A tryptophan on a loop, beside a stretch of strand and a helix rich in lysines, is the most distinctive residue at this site on a Lar family restriction alleviation protein from Enterobacteriaceae. The binder is a 122-residue nanobody.

Target: MSELAKCPDCGQSPSIKVRSRGMNWGSAEIRCSNGCPNWRVGFSFPPGGESAARKDLEKKWKMLVEEAAQ

Starting nanobody: EVQLVESGGGVVQPGRSLRLSCAASGFTIRDYLHHWVRQAPGKGLEWIGNIQTDGSADYNPSLKSLVTISRDDSTNTLYLQMNSLRAEDTAIYYCARGGYEYLSLGDESHYWGKGTLVTVSS

Predicted starting complex, target first:
Amino acid sequence: MSELAKCPDCGQSPSIKVRSRGMNWGSAEIRCSNGCPNWRVGFSFPPGGESAARKDLEKKWKMLVEEAAQ
Amino acid sequence: EVQLVESGGGVVQPGRSLRLSCAASGFTIRDYLHHWVRQAPGKGLEWIGNIQTDGSADYNPSLKSLVTISRDDSTNTLYLQMNSLRAEDTAIYYCARGGYEYLSLGDESHYWGKGTLVTVSS
């Protein structure tokens, strides 16, 4: 995966957190490292879907940043 | 209301193939991540794979050679193709939509289908 787009509001790189919960759904989040409130997104994933969730976050982040440039 | 309804399960012989369907209603299937998950008798949940909004799929490495996930946006339906079925593939198979936790979407809930039983037996 290429370098992630910077936050459109402040220019900081995003951060990603992926949290597994064993047999429960986990959570995955990408957000502006500087905490800009408009620049975070997350979703849930079932057990075993951690790697896919990371890929999905990176893709969603790119899409949201591209939409903001329009 | 959001609903996911799995179908296509049944009793099949070892070595055969089976295609499961997941009909979605109340939302557009292309807009969300979807997963296939299964639960064998007496076992925990096992993730099979997902399909992203752009149509690309990712799979559990232990199952990757046996399964294919696809989506038909015109019928709002997900599919799970399973090949070379074995007795250990006996399980209830679920489709699931992942939930969103933030942003302006407002829908944080994940959703399950009711499941469809696949029994692989000689």

Every structure here is modelled, so each effect on binding is a prediction rather than a measurement. Numbering runs sequentially along each chain, with no antibody scheme.

At the start, the binder's CDR3 loop lies along the target strand from R40 to S44, CDR2 meets the target helix around D56 and K59, and framework residues reach target W25 and P46. All replacements are in the binder.

## Mutant 1: H35→E/R97→L

In CDR1, H35 rests against target W25, F45 and P46, while R97 in CDR3 only grazes W25. Would the nanobody bind better or worse after H35→E/R97→L?

Prediction: Worse, apparently.

The mutant has no reliable pose. A carboxylate may be poorly suited to those nonpolar neighbours, but the two replacements cannot be judged separately.

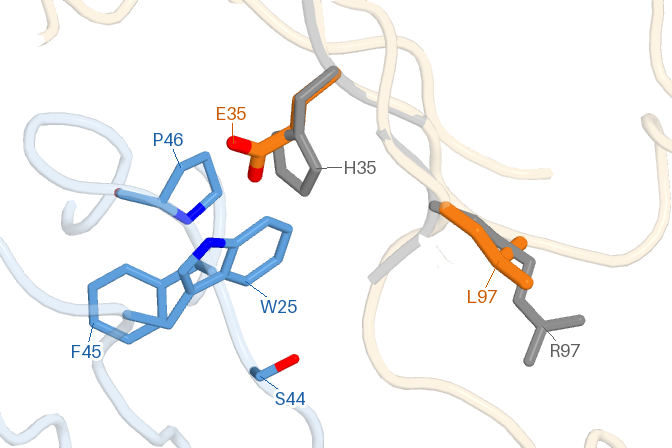
H35→E/R97→L laid onto the earlier pose, with old side chains gray, new ones orange, and target W25, S44, F45 and P46 blue. Only one of the repeated predictions is pictured each time, with dashes for its possible hydrogen bonds; only those that persist from model to model count as bonds in the text.

## Mutant 2: Y102→T

Y102 in CDR3 hydrogen-bonds to target E29 and lies across R40, V41 and G42. Does Y102→T outperform the running best?

Prediction: No, it underperforms.

The new contacts are uncertain, but threonine probably lacks the reach to cover the strand as tyrosine does.

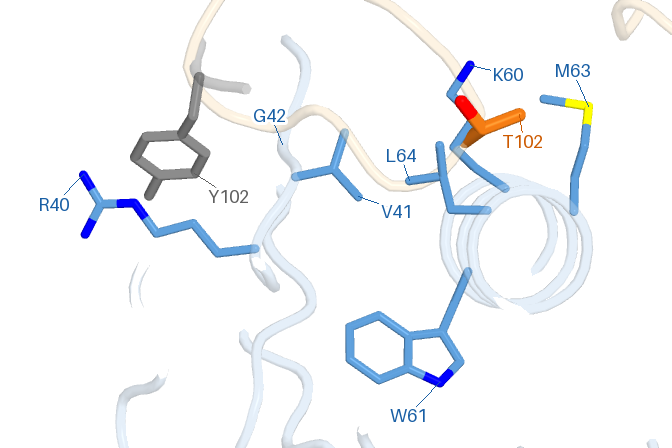
Y102→T laid onto the earlier pose, near target R40, V41, G42, K60 and L64.

## Mutant 3: L103→Y

Next along CDR3, L103 touches target V41. What happens to binding with L103→Y?

Prediction: Binding is expected to decrease.

No dependable pose emerges. The larger ring may be hard to accommodate beside the strand.

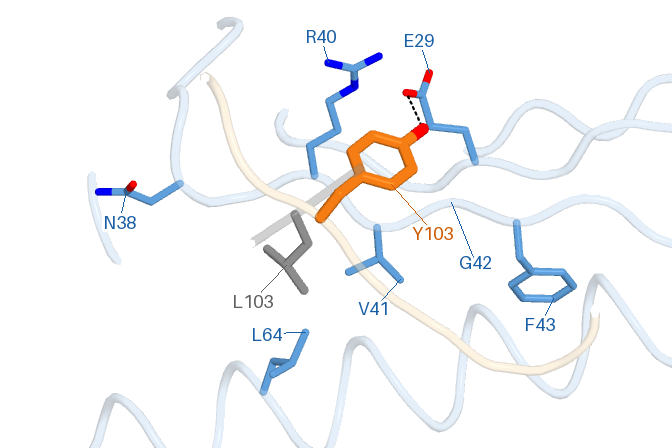
L103→Y with target N38, R40, V41 and L64.

## Mutant 4: R97→I

R97, at the base of CDR3, makes only glancing contact with target W25. Does R97→I alone damage binding?

Prediction: It does; modelled binding suffers.

The mutant cannot be placed with confidence, and so faint a contact does not explain the loss. The starting design remains the running best.

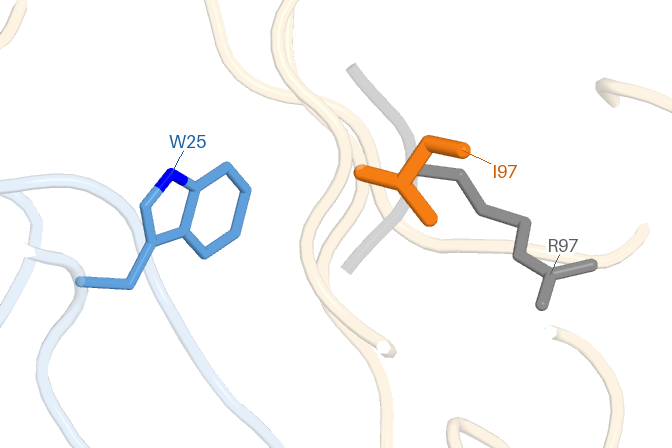
R97→I beside target W25.

## Mutant 5: G98→S

G98 in CDR3 just brushes target W25 and S44. Would binding be better or worse after G98→S?

Prediction: Far better, and this becomes the running best.

S98 hydrogen-bonds to the backbone of target S44. Binder W112 gains contact with target P46 and P47, while binder W47 leaves P46 and binder Y100 leaves target F43. A small hydroxyl seems to anchor the loop to the strand without crowding it.

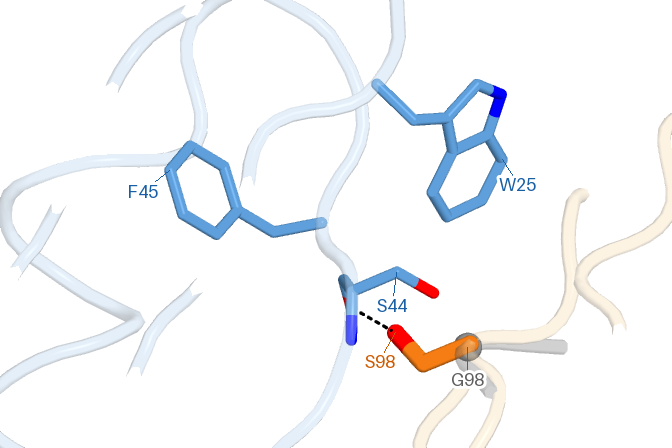
G98→S with target W25, S44 and F45.

## Mutant 6: E101→Y/L103→G

In CDR3, E101 pairs its backbone with target G42 and touches F43, and L103 now leans on target R40. Does E101→Y/L103→G outperform the running best?

Prediction: Yes, it does, and both replacements carry forward.

Y101 keeps the backbone pairing, covers target R40 through G42 and takes over the hydrogen bond to target E29 from binder Y102. G103 pairs its backbone with R40, and binder Y100 reaches target K60. The ring's packing and glycine's flexibility may together extend the strand pairing, though neither can be credited alone.

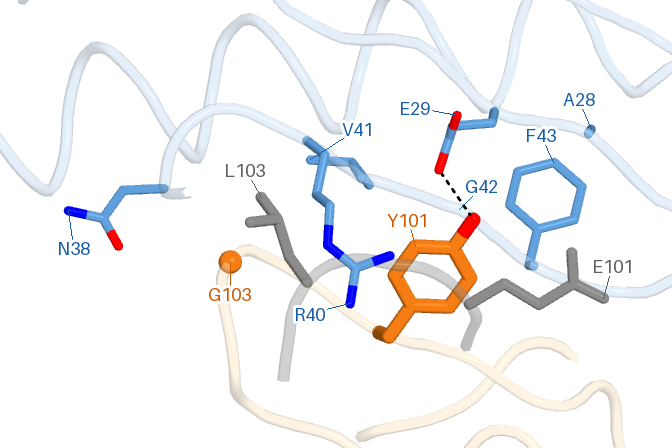
E101→Y/L103→G with target E29 and R40 through F43, the old binder laid onto the new pose.

## Mutant 7: H110→F

Near the end of CDR3, H110 sits against target W25. What does H110→F do to binding?

Prediction: Computed binding falls sharply.

There is no trustworthy pose to inspect. An aromatic ring is apparently not enough, and histidine's smaller size or polar nitrogens may matter.

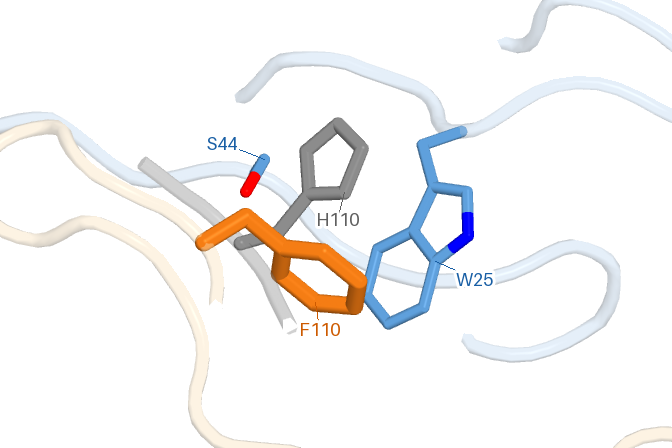
H110→F beside target W25 and S44.

## Mutant 8: S98→N/H110→D

S98 holds the backbone of target S44, and H110 contacts target W25. Is S98→N/H110→D harmful to binding?

Prediction: Yes, binding is expected to suffer badly.

The pose is unresolved. Asparagine may be too long for serine's niche, and aspartate offers tryptophan little surface, so either or both could be responsible.

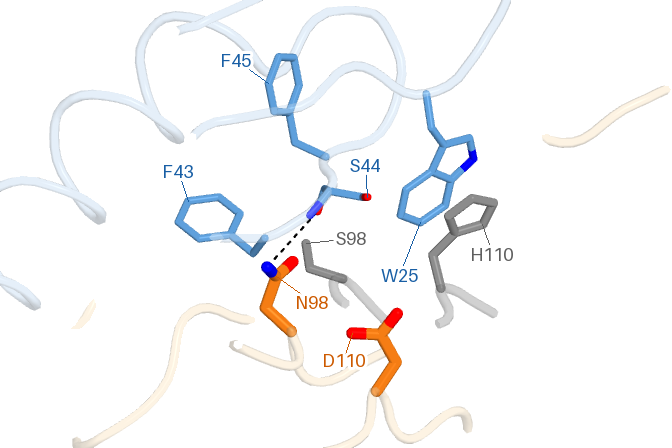
S98→N/H110→D with target W25, F43, S44 and F45.

## Mutant 9: S98→D

The hydroxyl of S98 meets the target strand at the backbone of S44. Would the nanobody bind better or worse with S98→D?

Prediction: Far worse.

No convincing pose results. Aspartate is larger, charged and normally unable to donate a side-chain hydrogen bond, any of which could be costly so close to the strand.

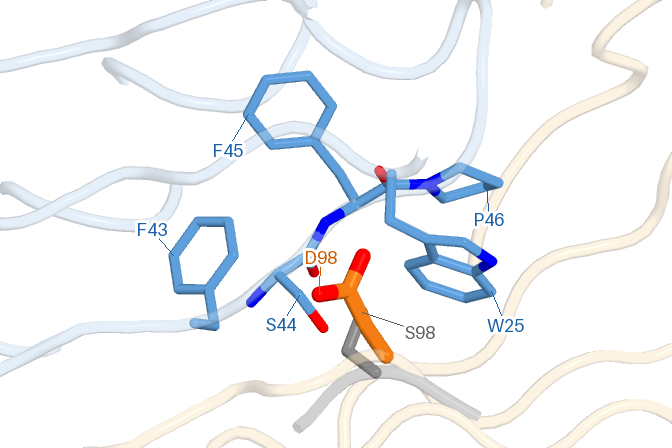
S98→D laid onto the earlier pose, with target W25 and F43 through P46.

## Mutant 10: H110→P

The running best still has the ring of H110 against target W25. Does H110→P outperform it?

Prediction: No, it falls short.

P110 still touches W25. Binder H35 shifts from target F45 to W25, and binder Y102 picks up target K60. Touching the tryptophan seems insufficient, perhaps because proline lacks histidine's polar groups or constrains the loop.

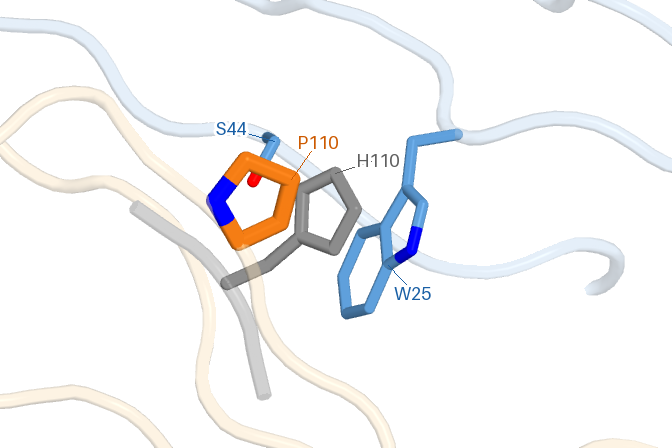
H110→P with target W25 and S44.

## Mutant 11: Q52→D

Over in CDR2, Q52 touches and hydrogen-bonds to D56 on the target helix. What happens if Q52→D is introduced?

Prediction: Modelled binding increases, giving a new running best.

D52 forms salt bridges with target K59 and K60, which probably outweigh its closeness to the negative D56. Elsewhere, binder W47 regains contact with target A52, and binder H110 adds packing and a hydrogen bond with target S44.

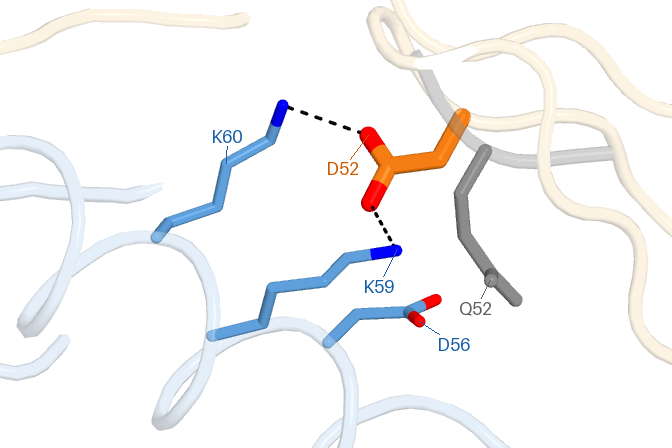
Q52→D with target D56, K59 and K60.

## Mutant 12: L33→F

L33 in CDR1 nestles against target F43 and D56, where strand meets helix. Does L33→F damage binding?

Prediction: It doesn't; predicted binding improves, and F33 is kept.

The ring retains both contacts and adds target K60. Binder Y100 returns to F43, and binder Y102 also meets K60. The broader side chain likely fills this junction more completely.

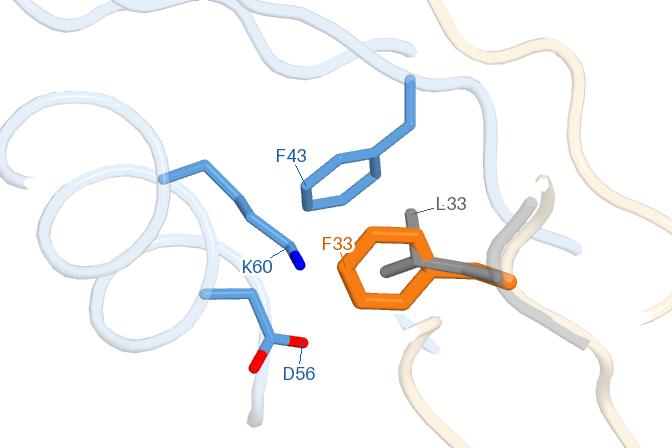
L33→F with target F43, D56 and K60.

## Mutant 13: Y101→F/G103→D

Y101 covers the strand and hydrogen-bonds to target E29, while G103 pairs with the backbone of target R40. Does Y101→F/G103→D beat the running best?

Prediction: No, it underperforms.

Both backbone pairings survive, and D103 touches target N38 and L64, but F101 cannot hydrogen-bond to E29. The missing hydroxyl is a plausible cause, although losing glycine could contribute.

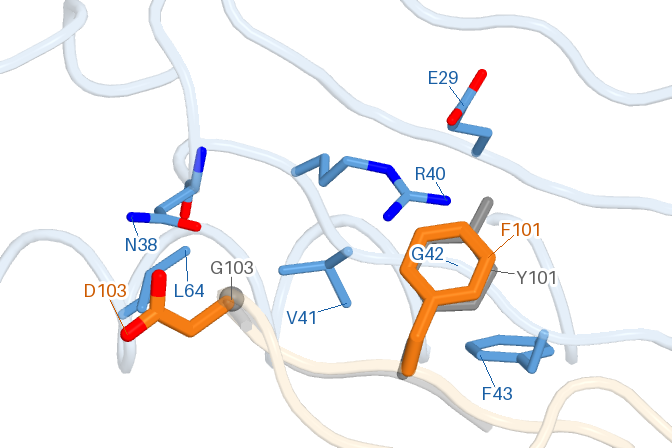
Y101→F/G103→D with target E29, N38, R40, G42 and L64.

## Mutant 14: S98→V/G103→T

S98 and G103 grip the target backbone at S44 and R40, respectively. How does binding respond to S98→V/G103→T?

Prediction: Computed binding drops steeply.

V98 touches target F43 but loses the S44 bond, and T103 bonds to R40 without the backbone-to-backbone pairing. Binder F33 comes away from target F43 and K60, and binder H35 from target F45. One or both branched side chains may be unseating the loop and its neighbours.

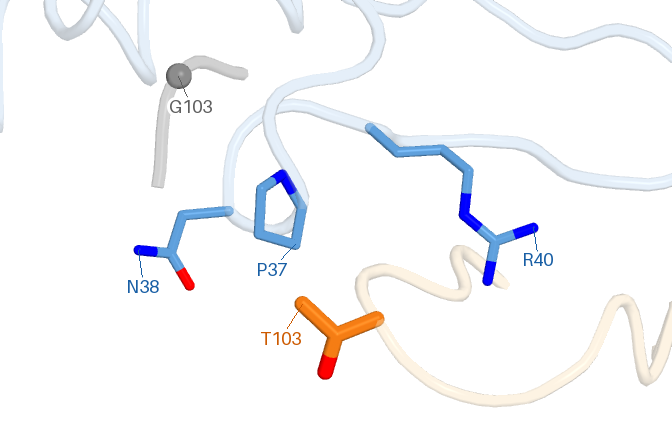
G103→T with target P37, N38 and R40, the old binder laid onto the new pose.

## Mutant 15: F33→T/Y100→M

F33 contacts target F43, D56 and K60, and Y100 in CDR3 also rests on F43. Would binding be better or worse after F33→T/Y100→M?

Prediction: Much worse.

M100 reaches F43 and K60, but T33 only skims the helix. Binder Y102 loses its contact with K60 and its hydrogen bond to the backbone of target M63. An underfilled junction would fit the earlier gain from phenylalanine, though methionine's share is unknown.

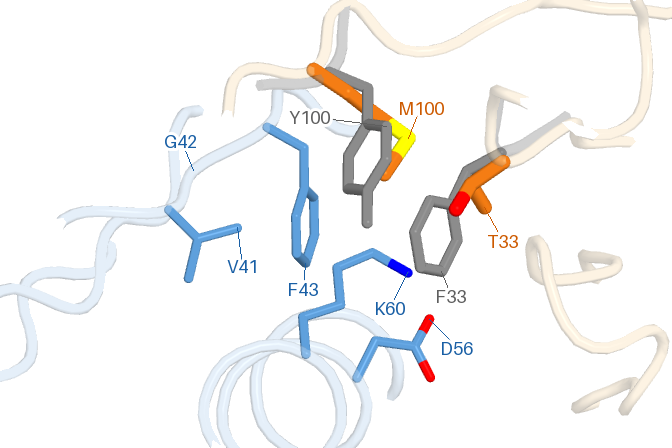
F33→T/Y100→M with target F43, D56 and K60.

## Mutant 16: Y101→F

Y101 lays its ring over target R40 through G42 and offers its hydroxyl to E29. Does Y101→F alone hurt binding?

Prediction: It does; binding is expected to weaken.

F101 preserves the packing and backbone pairing but loses the E29 hydrogen bond. Binder Y100 also slips off target F43, and binder Y102 loses its K60 contact and M63 bond on the target helix. The hydroxyl probably helps position the surrounding loop.

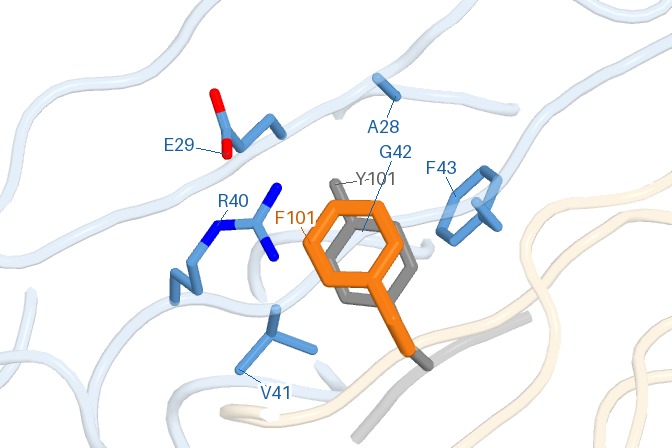
Y101→F with target E29 and R40 through F43.

## What this target wants

The overall best is mutant 12, which carries L33→F/Q52→D/G98→S/E101→Y/L103→G. It has a confidently modelled interface and is predicted to bind far better than the start.

Final nanobody: EVQLVESGGGVVQPGRSLRLSCAASGFTIRDYFHHWVRQAPGKGLEWIGNIDTDGSADYNPSLKSLVTISRDDSTNTLYLQMNSLRAEDTAIYYCARSGYYYGSLGDESHYWGKGTLVTVSS

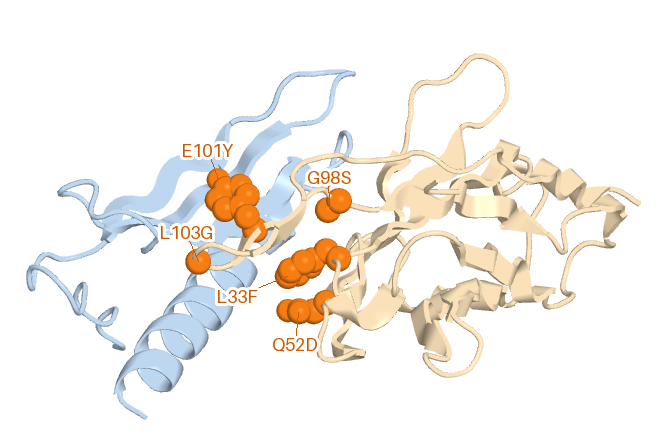
The final complex, with the target pale blue, the binder pale orange and side chains that differ from the start as orange spheres.

Along the target strand, the predictions favor a CDR3 that pairs backbone to backbone, with binder G99, Y101 and G103 meeting target S44, G42 and R40. They prefer a small hydroxyl at binder position 98 and a tyrosine at 101 that can bond to target E29. Glycine at 103 suits this arrangement, though its benefit is never isolated. Binder Y102 ends up spanning target V41 and the helix from K60 to E67.

At the helix, they favor an aromatic ring at binder position 33, between target F43 and K60, and an acid at 52 facing K59 and K60. Binder D54 and D58 add salt bridges to target K59 and K55. Around target W25, histidine is the preferred residue of those tried at binder position 110, where it also bonds to target S44, while binder H35 and W112 cover the patch around target P46.

The predictions argue against larger or charged residues at binder position 98, phenylalanine or proline at 110, and dropping the hydroxyl at 101. In the starting design, they also disfavor isoleucine at 97, threonine at 102 and tyrosine at 103.